The difficulty of this site is its mixture. Oily and aromatic side chains, which favor nonpolar partners, lie beside acidic residues and an arginine, which favor polar or charged ones, and exposed backbone can also hydrogen-bond. A binder has to satisfy all of these at once. The target is a ribonuclease PIN domain-containing protein from Archaea, and the binder is a nanobody, whose three variable loops (CDR1, CDR2 and CDR3) make the contacts.

All structures and binding outcomes here come from computer models; none has been measured in an experiment. Residues are numbered sequentially along each chain shown, not by an antibody scheme.

Target sequence: MTVYVVDTSAILANFVGEEMVAPVRVYDELLKYKDEIPDYLYTFYEERLRFFEPSEESLGKVIEAAKRTGDYHRLSETDLHLIALAMDFNGVVVTNDLSVQNVCKVLNVRYMSYLSKEISKVFEWEIVCKSCGKVLDKKYDVCPYCGGEVGYRIKRSRKI

Starting nanobody, the first parent: QVQLQESGGGLVQAGGSLRLSCAASGSIPSISIMGWYRQAPGKQRELLASIFPSGSANYADSVKDRFTISRDNAKNTVYLQINSLKPEDTAVYYCNSGVLSLSRGTIDYWGQGTQVTVSS

In the starting model, CDR2 lies against the target's Pro54, Ser55, Asp88 and Phe89. CDR3 runs along the target's Arg50 and Phe51 and reaches Tyr27, Leu30, Tyr42, Tyr45 and Glu46. From CDR1, the binder's Ile33 touches the target's Phe52.

## Phenylalanine 52 to asparagine

What happens when the aromatic ring at binder position 52, in CDR2, gives way to a small polar amide?

The change is predicted to be severely damaging, so the parent is kept. In the parent, the binder's Phe52 rests against the target's Pro54, Ser55, Asp88 and Phe89. With Asn52 the model finds no placement it can trust, so there are no new contacts to compare. A likely reason is that asparagine is too small and polar to replace the ring's nonpolar surface.

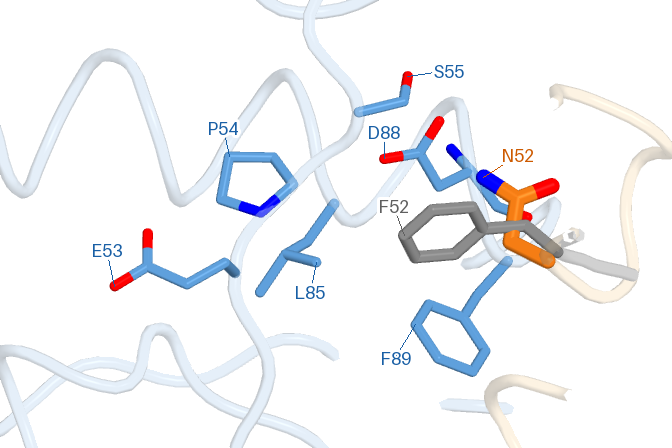
Phenylalanine 52 to asparagine, the variant laid onto the earlier design's pose, with the old side chain gray, the new one orange and target residues including Pro54, Ser55, Asp88 and Phe89 blue. Here and below, any dashes link polar atoms that lie close in one sampled model; the text counts only contacts that most of the models share.

## Isoleucine 28 to valine with serine 56 to glycine

Can CDR1 lose a little bulk at position 28 while CDR2 loses its side chain at position 56?

This pair is predicted to be damaging, and the parent stays. Position 28 has no lasting contact with the target before or after. Ser56 hydrogen-bonds to the target's Asp88, whereas Gly56 makes no lasting contact. The lost polar contact probably contributes, since glycine has no side chain to replace it, but the pair does not separate the two changes.

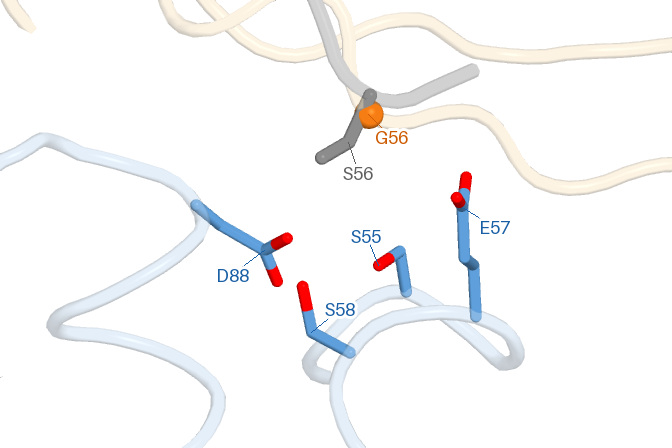
Serine 56 to glycine, with the target's Ser55, Glu57, Ser58 and Asp88.

## Serine 32 to valine with serine 56 to glycine

What if the same glycine at position 56 is paired with a nonpolar valine at position 32, in CDR1?

Again the variant is predicted to be harmful, and the parent is unchanged. Ser32 only grazes the target's Phe52, and Val32 loses even that. At position 56 the hydrogen bond to the target's Asp88 disappears, leaving Gly56 with a marginal touch on Glu57. The binder's Ser103 gains a hydrogen bond to the backbone of Glu46, evidently not enough to compensate. Both pairs containing Gly56 do poorly, which hints at a role for Ser56 without isolating it.

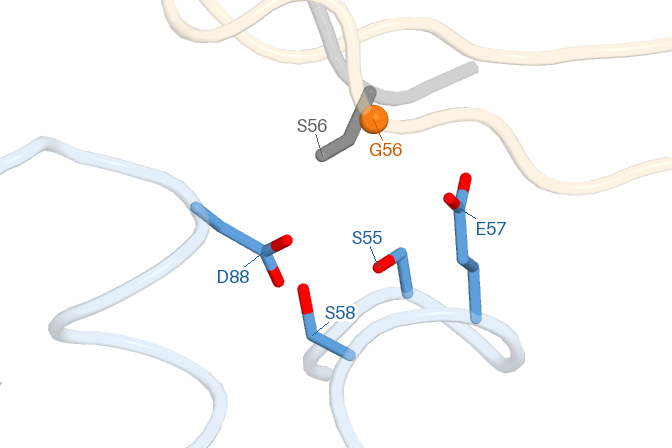
Serine 56 to glycine, with the target's Ser55, Glu57, Ser58 and Asp88.

## Serine 54 to glutamate

How does the site respond to a longer, negatively charged side chain at position 54, in CDR2?

The change is predicted to be highly damaging, and the parent is retained. Ser54 sits against the target's Asp88, joined to it by a backbone-to-backbone hydrogen bond and by another from its side chain to the Asp88 backbone. Glu54 leaves the model without a dependable pose. Repulsion between two negative charges, Glu54 and the target's Asp88, is a plausible cause.

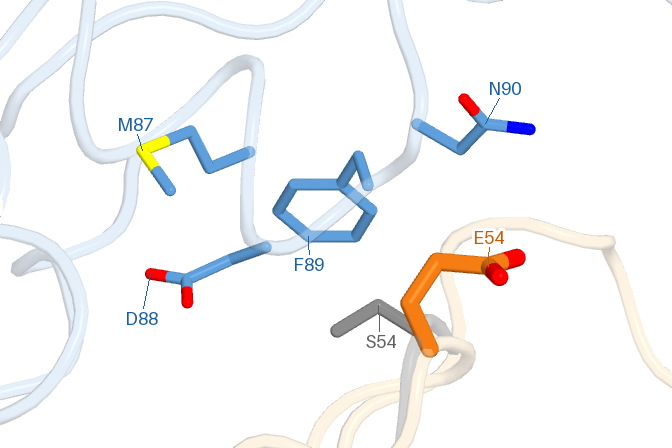
Serine 54 to glutamate, with the target's Met87, Asp88, Phe89 and Asn90.

## Proline 29 to asparagine with phenylalanine 52 to tyrosine

Suppose position 52 keeps its ring but gains a hydroxyl, while position 29 in CDR1 becomes polar. Does the interface gain?

Yes: the pair is predicted to be advantageous, and this variant becomes the new parent. Tyr52 still lies against the target's Pro54, Ser55, Asp88 and Phe89, and its side chain now hydrogen-bonds to the backbone of Glu53, Pro54 and Ser55. Asn29 adds only a faint contact with the target's Glu19, and the binder's Asn58 loses its packing on Ser55. Tyrosine's mix of aromatic and polar character offers a likely explanation, though the two changes are not tested apart.

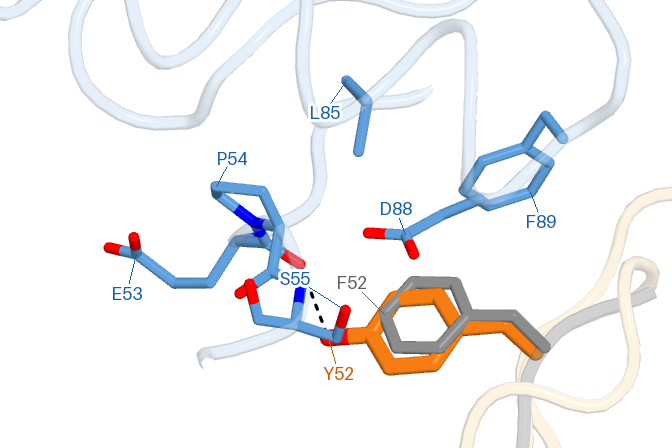
Phenylalanine 52 to tyrosine, with target residues including Glu53, Pro54, Ser55, Asp88 and Phe89.

## Isoleucine 33 to valine with serine 101 to arginine

What follows when CDR1 is trimmed slightly at position 33 and CDR3 receives a long, positively charged side chain at position 101?

The combination is predicted to be helpful, and it is carried forward as the parent. Val33 keeps the contacts Ile33 had, with the target's Phe52 and Phe89. Ser101 makes only glancing contacts, whereas Arg101 packs on the target's Arg50 despite the like charges. The binder's Leu102 also gains contact with Leu30. Arginine's greater size may help by covering more surface, but the gain belongs to the pair.

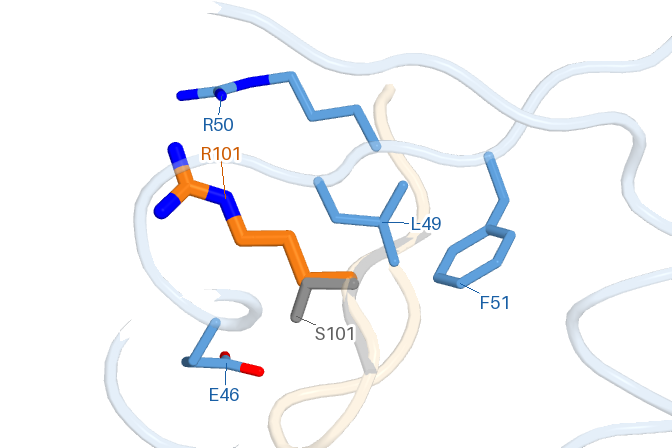
Serine 101 to arginine, with the target's Glu46, Leu49, Arg50 and Phe51.

## Glycine 98 to alanine

Does a single added methyl group matter at position 98, near the start of CDR3?

Hardly: the change is predicted to be tolerated, with no clear gain or loss, so the parent does not change. Both Gly98 and Ala98 merely brush the target's Phe52. The binder's Leu102 loses its contact with Leu30, apparently at little cost. With so little contact at position 98, a small nonpolar addition has little to alter.

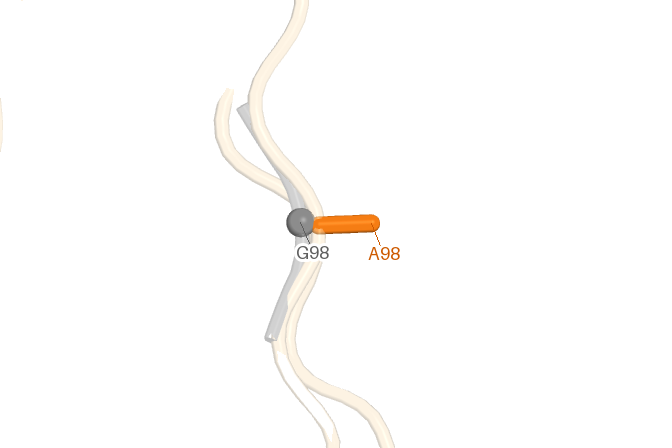
Glycine 98 to alanine, where no target residue is close enough to be drawn.

## Serine 30 to tyrosine with glycine 98 to methionine

Can much larger side chains at position 30 in CDR1 and position 98 in CDR3 find something to hold?

They are predicted to be harmless together, but no better than the parent, which is kept. Neither Ser30 nor Tyr30 makes a lasting contact, and Met98 touches the target's Phe52 as lightly as Gly98 does. Leu102 again loses its contact with Leu30. Extra size seems to bring little where it meets so little of the target.

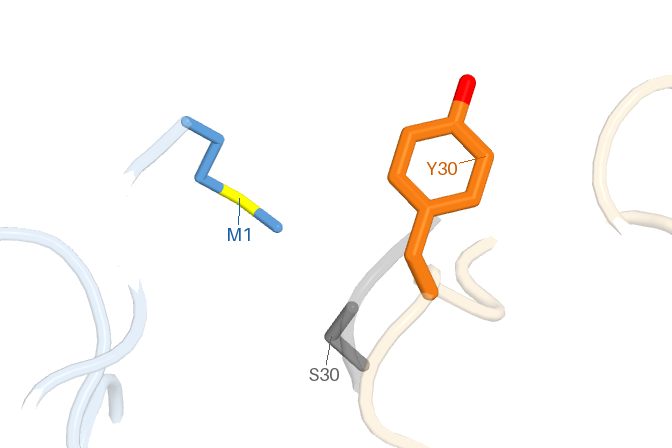
Serine 30 to tyrosine, the old binder laid onto the new pose, with the target's Met1.

## Valine 33 to isoleucine with arginine 104 to serine

What if position 33 returns to isoleucine while position 104, in CDR3, gives up its positive charge?

The pair is predicted to be tolerated, about level with the parent, which remains in place. Ile33 contacts the target's Phe52 and Phe89 just as Val33 does. Arg104 forms a salt bridge with Glu46, packs on it and hydrogen-bonds to it through its own backbone. Ser104 loses the salt bridge and packing but keeps the backbone bond and adds a side-chain one. That remaining polar contact may be why losing the charge costs so little.

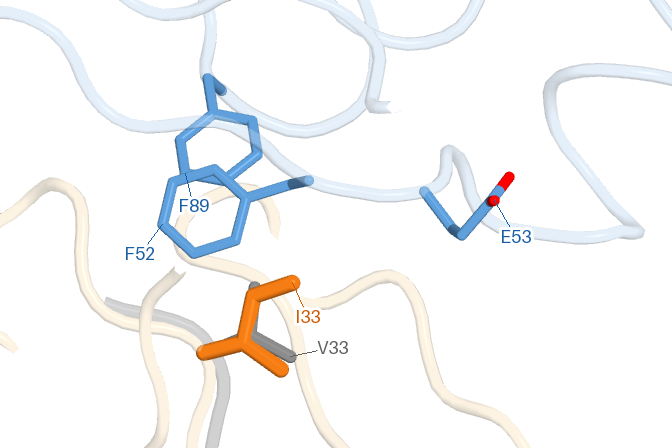
Valine 33 to isoleucine, with the target's Phe52, Glu53 and Phe89.

## Proline 53 to isoleucine

Is any nonpolar side chain good enough at position 53, in CDR2?

Not isoleucine, which is predicted to be severely harmful here; the parent stands. Pro53 packs on the target's Phe89, and with Ile53 the model offers no trustworthy pose. The contacts do not explain this. Both residues are nonpolar, so a loss of oily character cannot be the whole story.

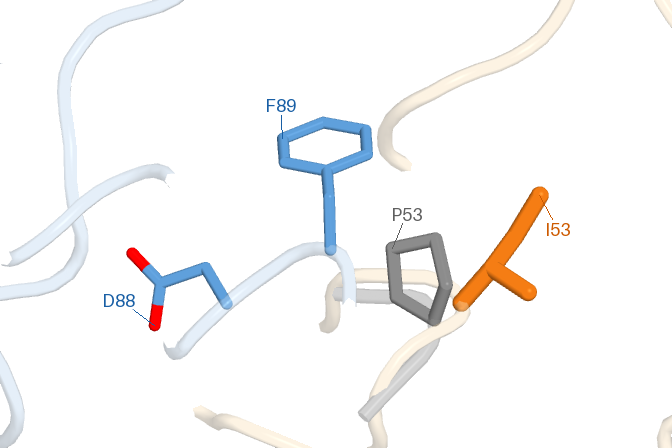
Proline 53 to isoleucine, the variant laid onto the earlier design's pose, with the target's Asp88 and Phe89.

## Leucine 100 to proline with leucine 102 to phenylalanine

How does CDR3 fare with a proline at position 100 and an aromatic ring at position 102?

The double change is predicted to be strongly damaging, and the parent is not replaced. Leu100 packs on the target's Val24, Tyr27 and Phe51 and shares a backbone-to-backbone hydrogen bond with Phe51. Pro100 loses all of this and touches the target's Phe52 instead. Phe102 actually spreads over more residues, adding Tyr45, Glu46 and Leu49, but the backbone hydrogen bonds from Ser103 and Arg104 to Glu46 vanish. Proline's reduced ability to form backbone hydrogen bonds may contribute; the share due to Phe102 is unknown.

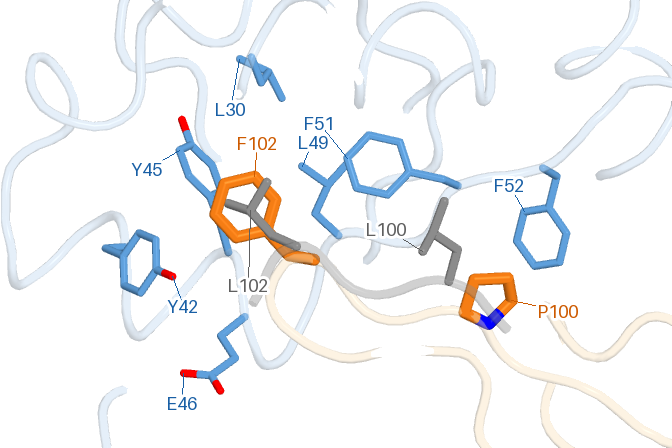
Leucine 102 to phenylalanine and leucine 100 to proline, with target residues including Tyr42, Glu46, Phe51 and Phe52.

## Isoleucine 31 to leucine

Can the same atoms, branched differently, matter at position 31 in CDR1?

They can: this single change is predicted to be advantageous, and the variant becomes the parent. Ile31 packs on the target's Val3 and Phe89. Leu31 keeps Val3, exchanges Phe89 for Glu19, and hydrogen-bonds through its backbone to Arg50. Elsewhere, the side chain of the binder's Arg101 gains a hydrogen bond to the backbone of Glu47. Since size and polarity barely change, the added hydrogen bonds are the likelier source of the gain.

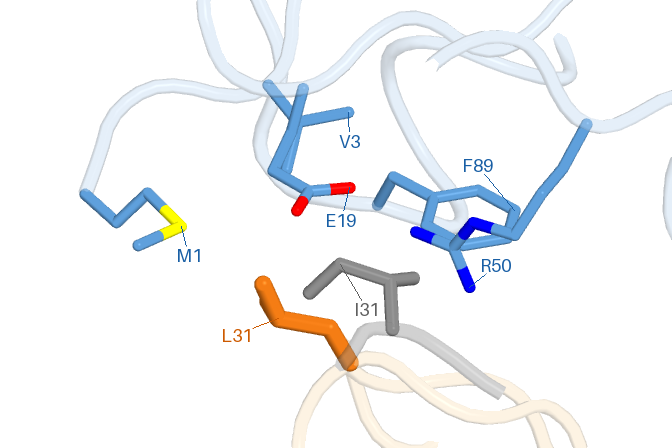
Isoleucine 31 to leucine, with target residues including Val3, Glu19, Arg50 and Phe89.

## Asparagine 58 to glycine with valine 99 to proline

What becomes of the interface when position 58 in CDR2 loses its side chain and position 99 in CDR3 becomes proline?

The pair is predicted to be severely damaging, leaving the parent as it was. Asn58 packs on the target's Ser55, and its side chain hydrogen-bonds to the backbone of Glu56; Gly58 has no lasting contact. Pro99 still packs on the target's Arg50 and Phe52, yet Leu102, Ser103 and Arg104 lose their backbone hydrogen bonds to Glu46. Lost polar contacts in both loops probably matter, but the blame cannot be divided.

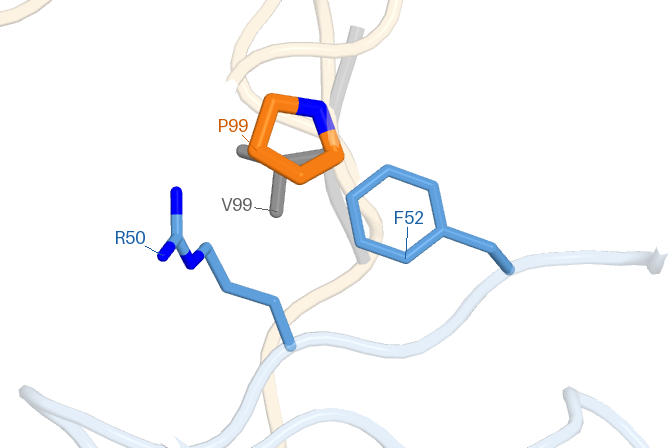
Valine 99 to proline, with the target's Arg50 and Phe52.

## Leucine 31 to isoleucine with tyrosine 52 to phenylalanine

What does the parent lose if position 31 goes back to isoleucine and position 52 back to phenylalanine?

The variant is predicted to be harmful, and the parent holds. Ile31 packs on the target's Val3, Arg50 and Phe89, but the backbone hydrogen bond to Arg50 is gone. Phe52 keeps all of Tyr52's packing but loses the side-chain hydrogen bonds to the backbone of Glu53 and Ser55. Arg101 also loses its bond to Glu47. Fewer polar contacts fit the decline. The step from isoleucine to leucine helped on its own, so undoing it may account for part of the cost; the share of position 52 remains open.

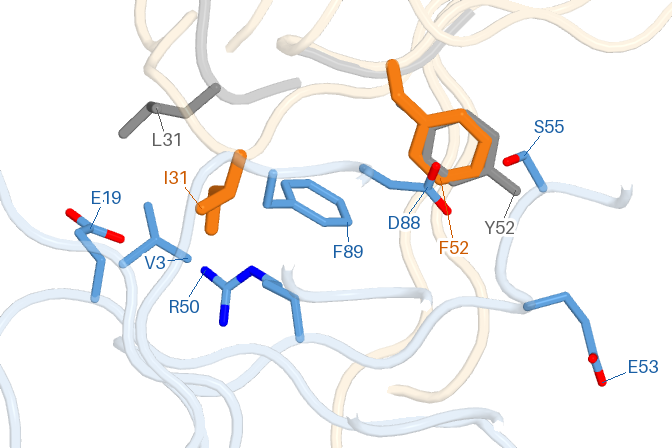
Tyrosine 52 to phenylalanine and leucine 31 to isoleucine, with target residues including Val3, Arg50, Glu53 and Ser55.

## Leucine 31 to valine with leucine 102 to glutamate

Can position 102 in CDR3 carry a negative charge while position 31 is shortened to valine?

This is predicted to be extremely damaging, and the parent is kept. Leu102 packs on the target's Tyr42 and Phe51 and hydrogen-bonds through its backbone to Glu46; Glu102 is left packing on Glu46 alone. Val31 touches the target's Val3, Val21 and Phe89 but loses the backbone bond to Arg50. Arg101 loses its contacts with Glu47 and Arg50. Placing an acid beside the target's Glu46 is a likely problem, though Val31 may add to it.

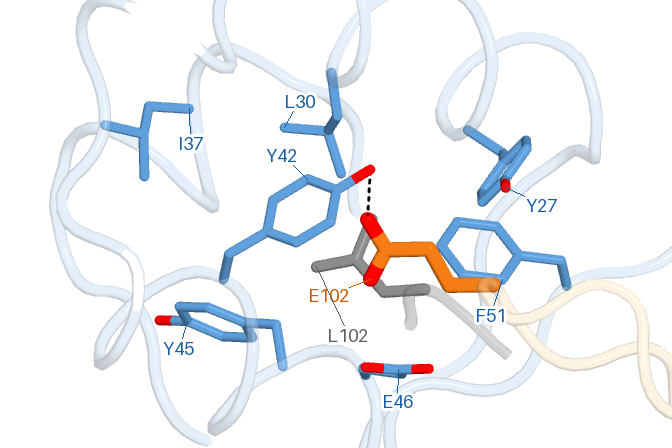
Leucine 102 to glutamate, with target residues including Leu30, Tyr42, Glu46 and Phe51.

## Alanine 57 to lysine with arginine 101 to lysine

Does it matter which basic residue occupies position 101, if position 57 in CDR2 also becomes lysine?

Apparently not much: the pair is predicted to be harmless, roughly equal to the parent, which is retained. Arg101 bonds to the Glu47 backbone and packs on the target's Arg50. Lys101 shifts to Glu46, packing on it and hydrogen-bonding to its backbone. Lys57 gains a hydrogen bond to the target's Glu57 through its own backbone, while Tyr52 loses contact with Phe89. Both residues at 101 are long and positively charged, which may be why they are interchangeable here.

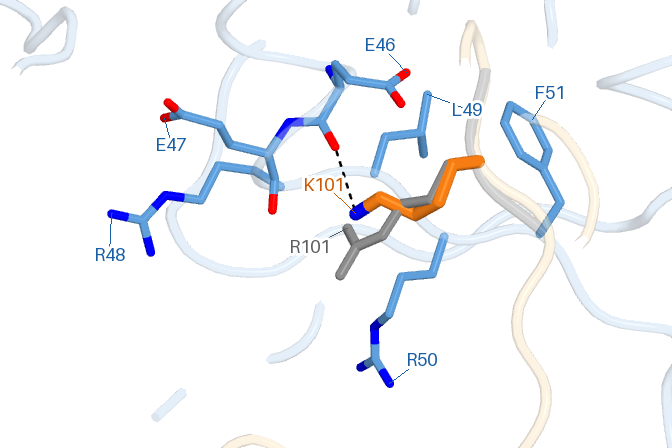
Arginine 101 to lysine, with target residues including Glu46, Glu47, Arg50 and Phe51.

## What this target wants from a binder

The best design overall is the parent that emerged with leucine 31. It differs from the starting nanobody by Asn29, Leu31, Val33, Tyr52 and Arg101, and is predicted to bind far better.

Best design: QVQLQESGGGLVQAGGSLRLSCAASGSINSLSVMGWYRQAPGKQRELLASIYPSGSANYADSVKDRFTISRDNAKNTVYLQINSLKPEDTAVYYCNSGVLRLSRGTIDYWGQGTQVTVSS

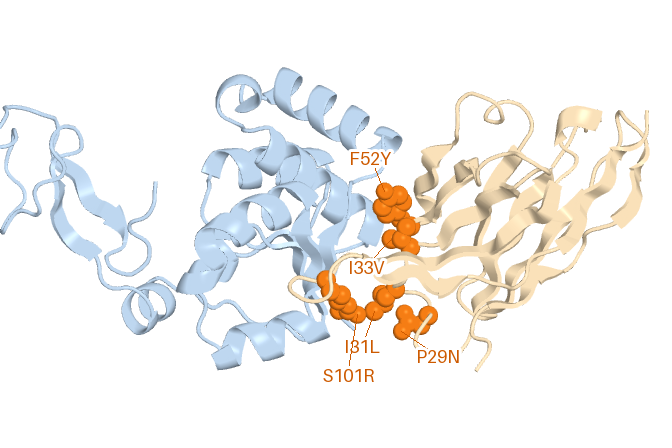
The whole final complex, target pale blue and binder pale orange, with the side chains that differ from the start as orange spheres.

The predictions favor a CDR2 that is aromatic at position 52, against the target's Pro54, Ser55, Asp88 and Phe89. Tyrosine looks better than phenylalanine, though the two were compared only alongside other changes, and asparagine fails. Next to it, proline at 53 and a small serine at 54 are best left alone: isoleucine and glutamate there are each severely damaging. Serine at 56 and asparagine at 58 appear useful for their polar contacts, but neither has been tested alone.

In CDR1, leucine is favored at 31 over isoleucine, while 33 accepts valine or isoleucine. In CDR3, leucines at 100 and 102 suit the target's Tyr27, Tyr42 and Phe51, though every replacement there came with another change. Position 101 suits a long basic side chain, arginine or lysine, and 104 can be arginine or serine facing the target's Glu46. Position 98 tolerates extra size without rewarding it.

Above all, the predictions advise against adding negative charge near the target's Asp88 or Glu46, and against giving up the hydrogen bonds that CDR3's backbone makes with Glu46 and Phe51.